# Reading the interface between a helical minibinder and Legionella arsenate reductase

The starting design is a 73-residue minibinder that lays its first helix across arsenate reductase from Legionella, with its second helix adding contacts alongside. All structures and binding outcomes here are computational predictions, and none has been measured.

Target sequence: MQKITIYHNPRCSKSRKALELLQNKGISPVIIEYLKTPLDMEQLKVLRAHFALKDFVRVNESIFKELGLSLDNEKGVLQAMLKEPILMQRPIITFKNKAVIGRPPEKVLELLD

Starting binder sequence: SLRELIWYAGMIANIIEDIADDIEYVKLEGNLPREEIVDFLGAKFRELRRVVNMFLEELERYLAGGDSDDDLQ

Predicted complex (target, then binder):
């Protein structure tokens, strides 16, 4: 069986709901708690390539403003995200060469088509 | 400026969503230590208070002055 991976924050309700939806389908995804086990730059770039930068980054986090980040400087945003993984949007779910952001959580089911 | 008002409003909405998520998490986990609850909820509450104060201050300046320089002519 191909592995489904969820980049998960258990404190986030949408992340919890996305995981629940997968489990209700009988799927046991690989769970990455990216706030505890941070992604490296290679992993970030793989995920980033699936989405527009504005959807991949949580621009409304206080740390985004505090660091003076701008979506015009993708390199700076990704470098900041290495140190501040809270900047990454969640949940992200990957399957094969596809990825979705589970907002709303039901989008995770699109990967199962 | 309008640009700053939009920014603060977006930050406030994000903080409120995070607080609602955190409250639900505390309920689901059932027996989190009080110190841990105070740590992450307290931090978010303090952040909310700070950003709301900045937003209200900026709103008062905008309404009193009517300055549109940040919006470009």
């Amino acid at each position: 069986m191909q592995k489904i991976t969820i980049y998960h924050n258990p404190r986030c309700s949408k992340s919890r709901k996305a995981l629940e939806l997968l489990q209700n389908k009988g799927i046991s995804p690989v769970i990455i708690e990216y706030l505890k086990t941070p992604l490296d730059m290679e992993q970030l770039k793989v995920l980033r390539a699936h989405f527009a930068l504005k959807d991949f980054v949580r621009v409304n986090e206080s740390i985004f403003k505090e660091l003076g980040l701008s979506l015009d400087n993708e390199k700076g945003v990704l470098q900041a995200m290495l140190k501040e993984p809270i900047l990454m949007q969640r949940p992200i779910i990957t399957f094969k060469n596809k990825a979705v952001i589970g907002r709303p959580p039901e989008k995770v089911l699109e990967l199962l088509d | 400026s309008l640009r700053e008002l939009i920014w603060y409003a977006g930050m406030i909405a994000n903080i409120i969503e995070d607080i609602a998520d955190d409250i639900e998490y505390v309920k689901l986990e059932g027996n989190l230590p009080r110190e841990e609850i105070v740590d992450f909820l307290g931090a978010k509450f303090r952040e909310l208070r700070r950003v709301v104060n900045m937003f209200l201050e900026e709103l008062e300046r905008y309404l009193a002055g009517g300055d549109s320089d940040d919006d470009l002519q």

Helix 1 spans two patches of the target. At one end, binder Trp7, Met11, Asn14 and Asp18 face the stretch from target Arg58 to Lys65, with Asp18 also reaching target Arg90. Further along, binder Glu17, Asp21, Asp22, Glu24, Tyr25 and Leu28 meet the segment from target Pro10 to Arg16, where a loop runs into a helix. From helix 2, binder Phe40, Glu47 and Arg50 touch target Arg11, Ser62 and Glu66, respectively.

Each round is made on the best design so far, called the baseline, and is compared with it.

## The acidic middle of helix 1

In the first round, Asp21Leu is predicted to make the binder far less sticky toward the target. Binder Asp21 rests against target Cys12 and Ser13 and hydrogen bonds to both the backbone and side chain of Ser13. With leucine, no reliable bound arrangement emerges. A carboxylate suits the exposed backbone NH groups at the start of a helix, so the likely problem is a greasy side chain that cannot accept their hydrogen bonds.

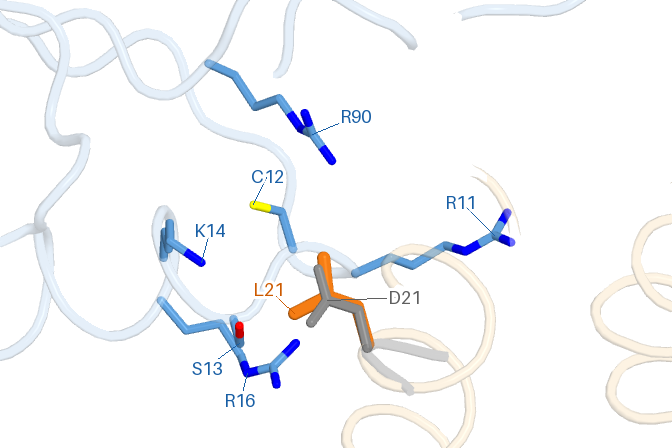
Asp21Leu, overlaid on the earlier design's pose, with the old side chain gray, the new one orange, and target residues including Cys12 and Ser13 blue. These views use one predicted model apiece and draw its polar contacts as dashes; a bond that most other predictions lack is treated as absent in the text.

Glu17Asp/Phe40Ser on this target: a predicted impairment. In the baseline, binder Glu17 forms salt bridges with target Lys14 and Arg103, while binder Phe40 lies against target Arg11. The variant cannot be placed with confidence. Shorter reach at position 17, lost aromatic surface at position 40, or both could be responsible.

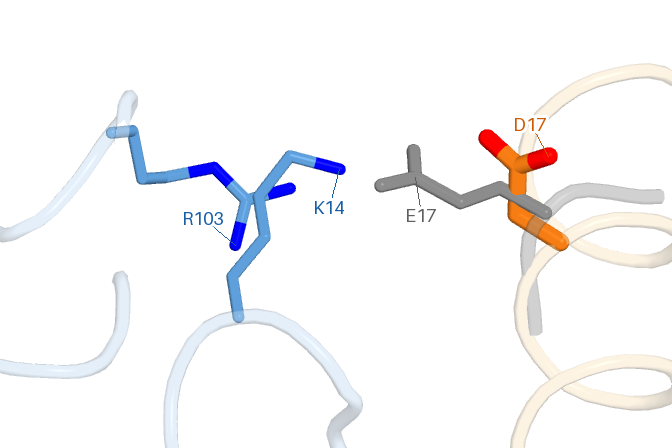
Glu17Asp beside target Lys14 and Arg103.

As far as predicted binding goes, Asp18Tyr is about neutral. Binder Asp18 pairs with target Arg58 and Arg90 but also sits near the like charge of target Glu61. Tyrosine instead hydrogen bonds to Glu61 and Arg90 and leans on Glu61. Elsewhere, binder Tyr25 loses its contact with target Pro10, and binder Arg50 its salt bridge with target Glu66. Gains and losses seem to cancel, and the starting design remains the baseline.

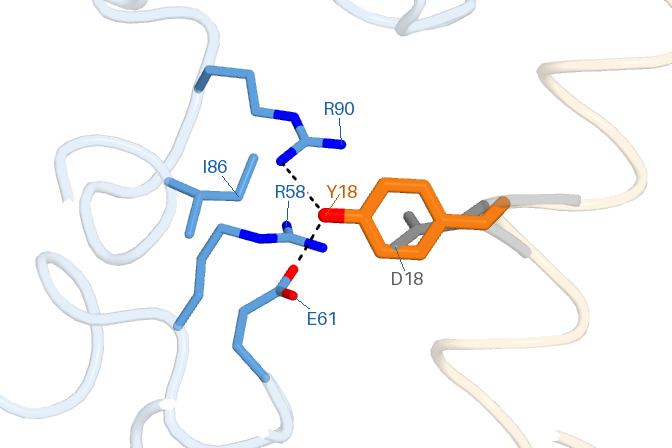
Asp18Tyr among target Arg58, Glu61, Ile86 and Arg90.

With Tyr8Trp/Glu17Asp included, the binder is expected to fall far short of the baseline. Binder Tyr8 only grazes target Lys65, whereas Glu17 holds the salt bridges to target Lys14 and Arg103, and the variant has no dependable pose. Both pairs containing Glu17Asp fare poorly, which casts suspicion on the shorter acid, though neither isolates it.

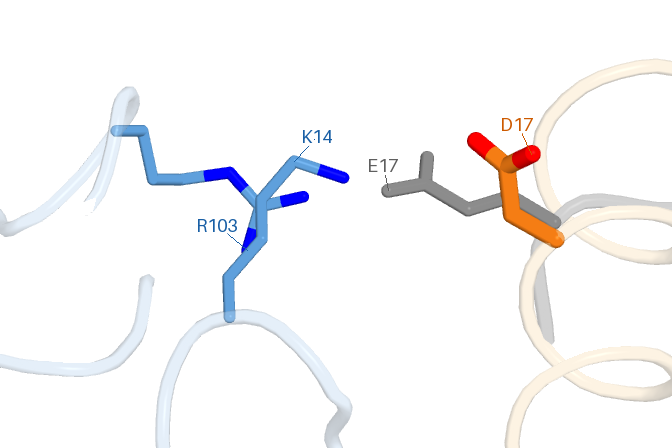
The Glu17Asp replacement of this pair, with target Lys14 and Arg103.

## Target Arg11 and the loop around Asn60

Next is Asp22Tyr. Predicted outcome: a gain of affinity. Binder Asp22 forms a salt bridge with target Arg11, and tyrosine packs against that arginine instead. Binder Trp7 also gains a hydrogen bond to the backbone of target Val59, and binder Met11 gains contact with target Asn60. An exposed salt bridge competes with water, so a ring covering arginine's broad side chain may be worth more. Tyr22 joins the baseline.

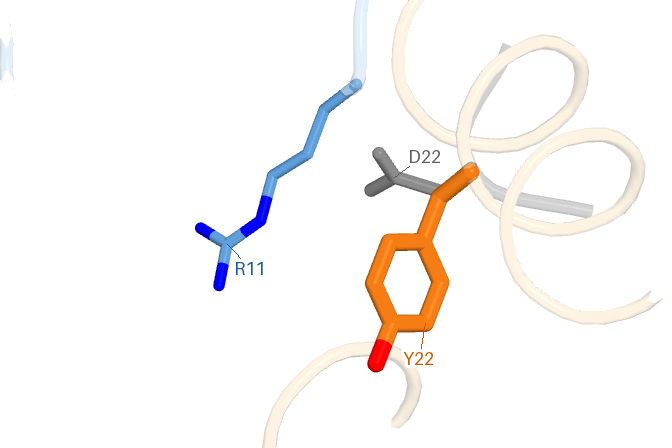
Asp22Tyr next to target Arg11.

In this round, Met11Leu leaves the modelled binder less sticky toward the target. Binder Met11 touches target Asn60, Ser62 and Lys65, while leucine touches Asn60 and Glu61. The bond from binder Trp7 to target Val59 also disappears. Flexible, unbranched methionine probably follows this surface better, and it stays.

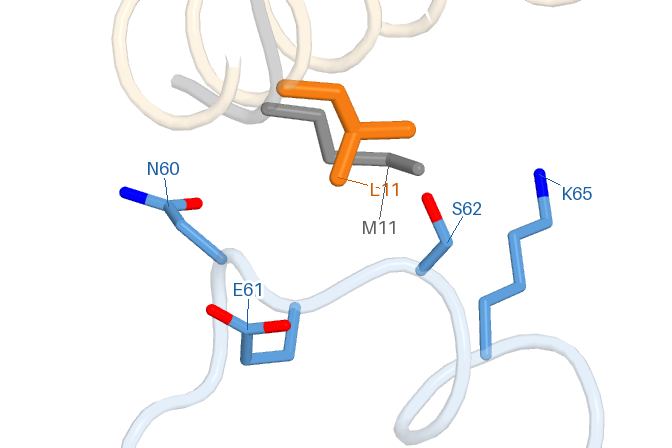
Met11Leu with target Asn60, Glu61, Ser62 and Lys65.

Asn14Gln/Glu17Ala on the target: a computed impairment. Binder Asn14 hydrogen bonds to target Arg58, Glu61 and the backbone of Asn60. Glutamine still lies against Asn60 but keeps only the Arg58 bond. Alanine gives up the salt bridges to target Lys14 and Arg103, and binder Trp7 again loses its bond to target Val59. Either replacement could explain the decline, and neither is kept.

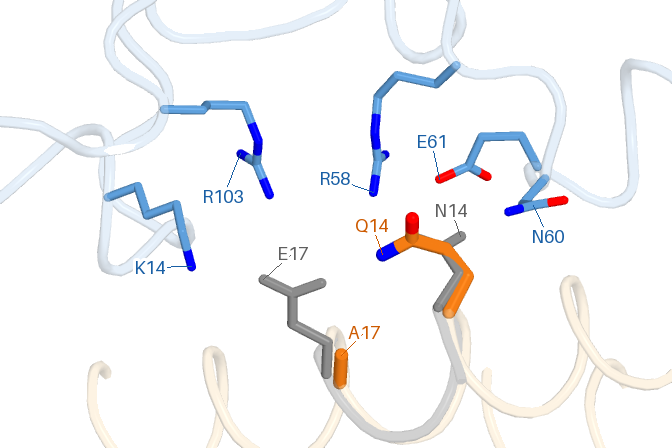
Asn14Gln/Glu17Ala facing target Lys14, Arg58, Asn60, Glu61 and Arg103.

For binding the target, Asn14Phe/Glu17Tyr is predicted to be roughly neutral. Phenylalanine trades the asparagine's hydrogen bonds for packing against target Arg58 and Asn60, while Tyr17 loses the glutamate's salt bridges and finds no lasting partner. Binder Asp18 loses its salt bridge with target Arg58, and binder Glu4 gains one with target Lys65. The new contacts may offset the losses, so these polar side chains appear negotiable. The baseline is unchanged.

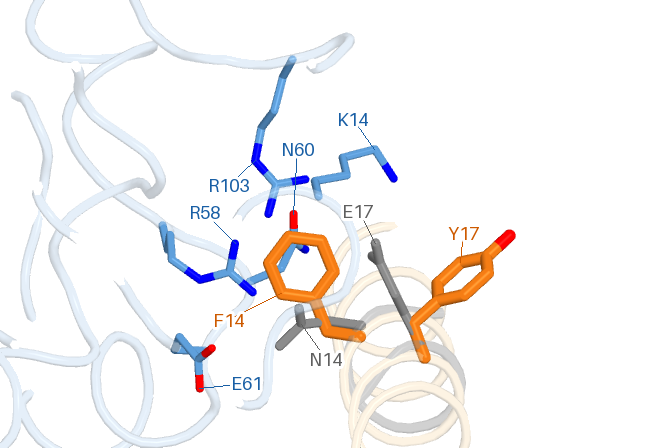
Asn14Phe/Glu17Tyr facing target Lys14, Arg58, Asn60, Glu61 and Arg103.

## Contacts with target Pro10, Ser62 and Ser13

As long as it carries Tyr25Asp, the binder is expected to underperform the baseline by a wide margin. Binder Tyr25 covers target Pro10 and Arg11, and the aspartate variant settles into no trustworthy pose. An acid near arginine looks attractive on paper, but as at position 22, this loop seems to prefer a ring to lie against.

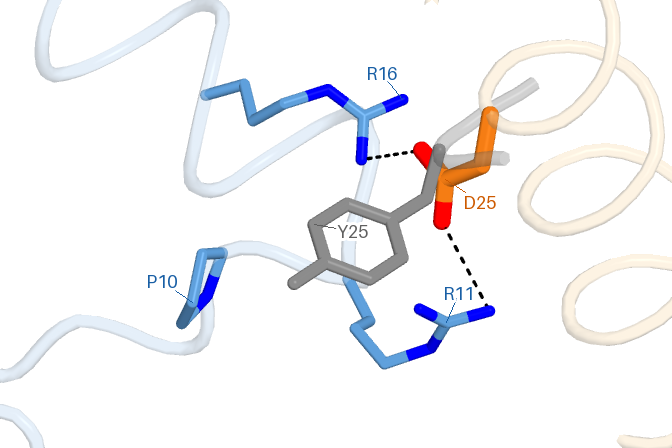
Tyr25Asp near target Pro10, Arg11 and Arg16.

The next replacement is Glu47Asp, on helix 2. Predicted outcome: a loss of affinity. Binder Glu47 both hydrogen bonds to target Ser62 and packs against it, whereas aspartate keeps only the bond. The extra methylene may provide useful contact that a new touch between binder Met54 and target Lys65 does not repay. Glu47 stays.

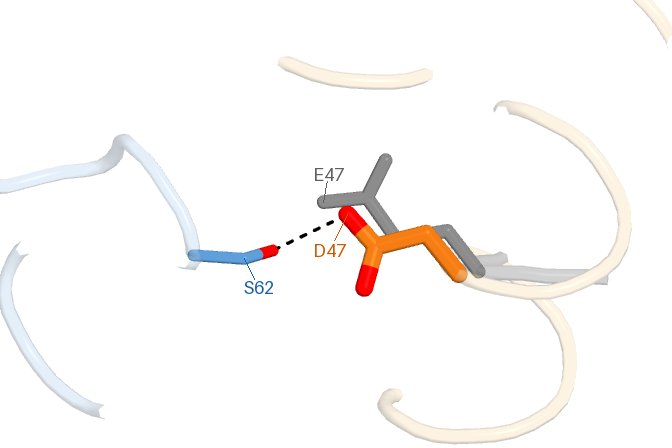
Glu47Asp beside target Ser62.

Here, Asp21Ser renders the binder less sticky in the prediction. Serine keeps the contact with target Cys12 and the bond to the Ser13 side chain, and its own backbone bonds to target Arg16. However, the bond to the Ser13 backbone goes, as does that between binder Trp7 and target Val59. A small polar residue apparently does only part of aspartate's job, so Asp21 is retained.

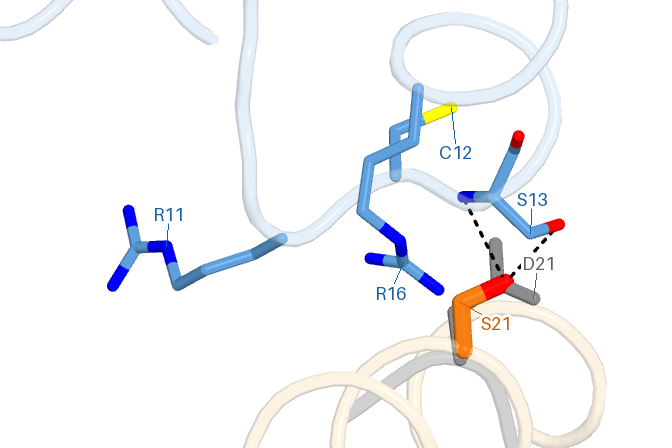
Asp21Ser with target Arg11, Cys12, Ser13 and Arg16.

## From the start of helix 1 to its center

Trp7Gln on the target: a predicted improvement. Binder Trp7 bonds to the backbone of target Val59 and rests on target Phe64. Glutamine drops both contacts and hydrogen bonds to target Lys65. A smaller, flexible polar group may fit this edge of the interface more easily than a bulky ring. Gln7 is carried forward with Tyr22.

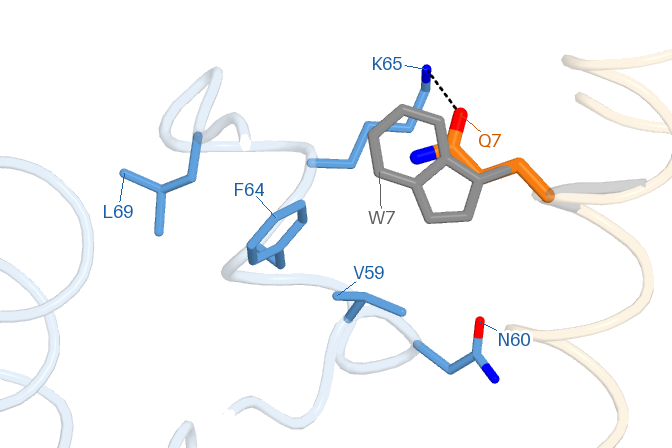
Trp7Gln among target residues including Val59, Phe64 and Lys65.

As far as modelled binding goes, Glu17Lys/Asp21Tyr is severely detrimental. No convincing complex is found. Lysine puts a positive charge where binder Glu17 paired with target Lys14 and Arg103, and tyrosine puts a large ring where binder Asp21 fitted against target Cys12 and Ser13. Repulsion and crowding are both plausible, but their shares cannot be separated.

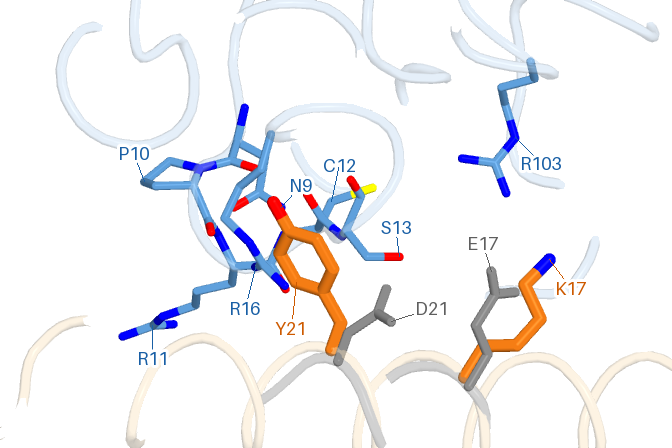
Glu17Lys/Asp21Tyr, overlaid on the earlier design's pose, with target residues including Cys12, Ser13 and Arg103.

With Asp18Asn/Asp21Glu in place, the binder is predicted to trail the baseline. Asn18 turns the like-charge encounter with target Glu61 into a hydrogen bond but forfeits the salt bridges to target Arg58 and Arg90. Glu21 reaches Arg90 and still contacts target Cys12 and Ser13, yet loses the Ser13 backbone bond. That echoes the serine variant, although the change at position 18 may also contribute. The pair is dropped.

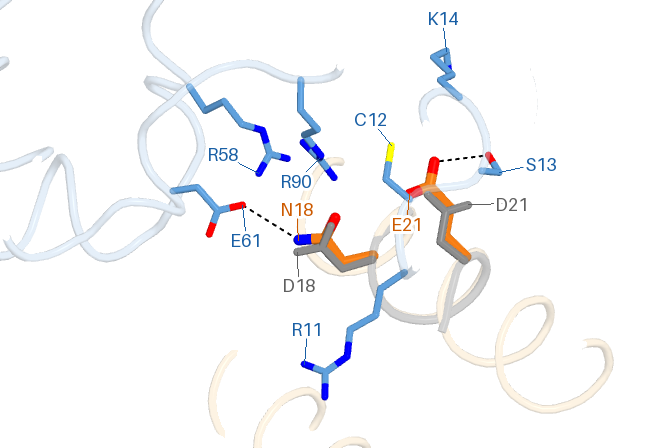
Asp18Asn/Asp21Glu with target residues including Cys12, Ser13, Arg58, Glu61 and Arg90.

## The periphery and the contact face of helix 1

Now take Glu29Lys/Met54Glu. Predicted outcome: higher affinity. Neither binder position has a steady contact with the target before or after, and binder Glu17 loses its salt bridge to target Arg103. The contacts do not explain this gain, and neither replacement can be credited alone. Both enter the baseline.

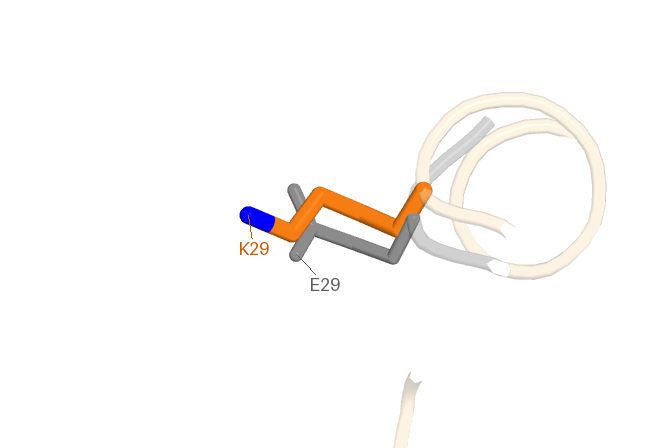
Glu29Lys, with no target residue close enough to be drawn.

In this round, Asn14Ser is computed to loosen the binder's hold on the target. Serine still touches target Asn60 but loses the hydrogen bonds to target Arg58 and Glu61, even as binder Glu17 and Asp18 regain salt bridges with target Arg103 and Arg58, respectively. It probably offers neither the bonding reach of asparagine nor the surface of phenylalanine. Asn14 stays.

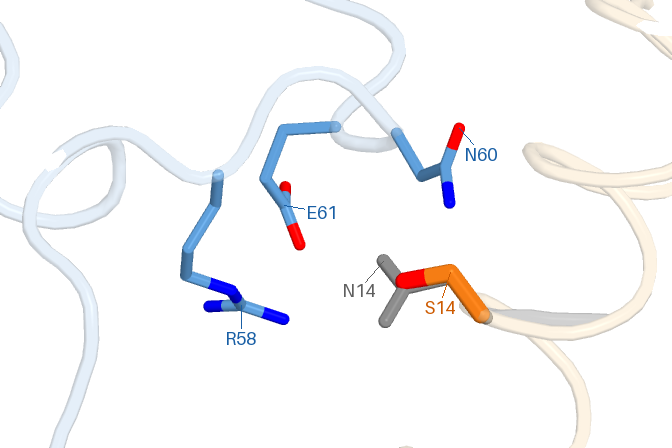
Asn14Ser beside target Arg58, Asn60 and Glu61.

Asp21Trp/Arg50His on the target: a large predicted impairment. The pair removes the binder aspartate that bonds to target Ser13 and the binder arginine that pairs with target Glu66, and the variant has no reliable placement. Other results at position 21 make tryptophan the likelier culprit, but histidine is never tested alone.

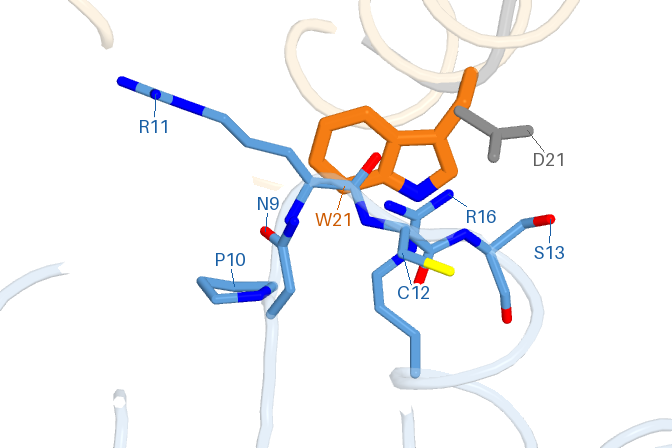
Asp21Trp, overlaid on the earlier design's pose, with target residues including Arg11, Cys12 and Ser13.

Where predicted binding is concerned, Gln7Tyr is strongly detrimental. Binder Gln7 hydrogen bonds to target Lys65 and lies against it. Tyrosine keeps that packing, touches target Val59 and bonds to its backbone, and binder Asp18 recovers its bridge to target Arg58. However, Lys65 loses both its hydrogen bond and its salt bridge with binder Glu4. Both aromatics seen here reach Val59 and both trail glutamine, suggesting that polar pairing with Lys65 matters more.

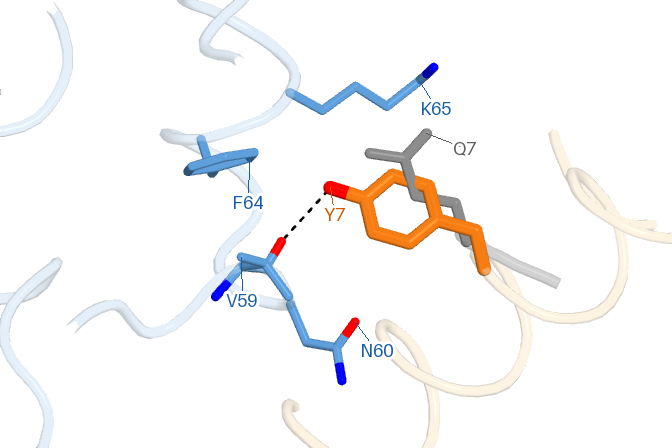
Gln7Tyr with target Val59, Asn60, Phe64 and Lys65.

## The interface as a whole

The best design is Trp7Gln/Asp22Tyr/Glu29Lys/Met54Glu. It is predicted to bind far better than the starting design, and its interface is modelled with confidence.

Final binder sequence: SLRELIQYAGMIANIIEDIADYIEYVKLKGNLPREEIVDFLGAKFRELRRVVNEFLEELERYLAGGDSDDDLQ

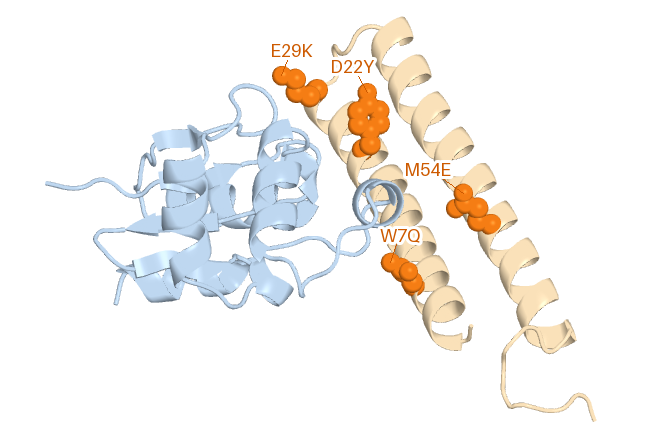
The final complex, with the target pale blue, the binder pale orange, and side chains that differ from the start shown as orange spheres.

Most clearly, the predictions favor aspartate at binder position 21, where it bonds to both the backbone and side chain of target Ser13. Beside it they favor aromatic rings, with binder Tyr22 and Tyr25 covering the target's Pro10 and Arg11 loop. Binder Phe40 and Glu36 also meet Arg11, and binder Glu24 and Leu28 meet target Arg16, though their individual worth is untested.

On the other patch, the predictions favor binder Gln7 as a polar partner for target Lys65, flexible Met11 across target Asn60, Ser62 and Lys65, and the full length of Glu47 at target Ser62. Binder Asn14 and Glu17 are sound choices, although an aromatic pair does about as well, as does tyrosine in place of Asp18.

The changes to avoid in the binder are hydrophobic or bulky residues at position 21, aspartate at 25, large rings at 7, and trimming a side chain that just reaches its partner, as with Ser14 or Asp47. Although the site is rich in arginine and lysine, the predictions favor precisely placed acids combined with aromatic packing over negative charge at every opportunity.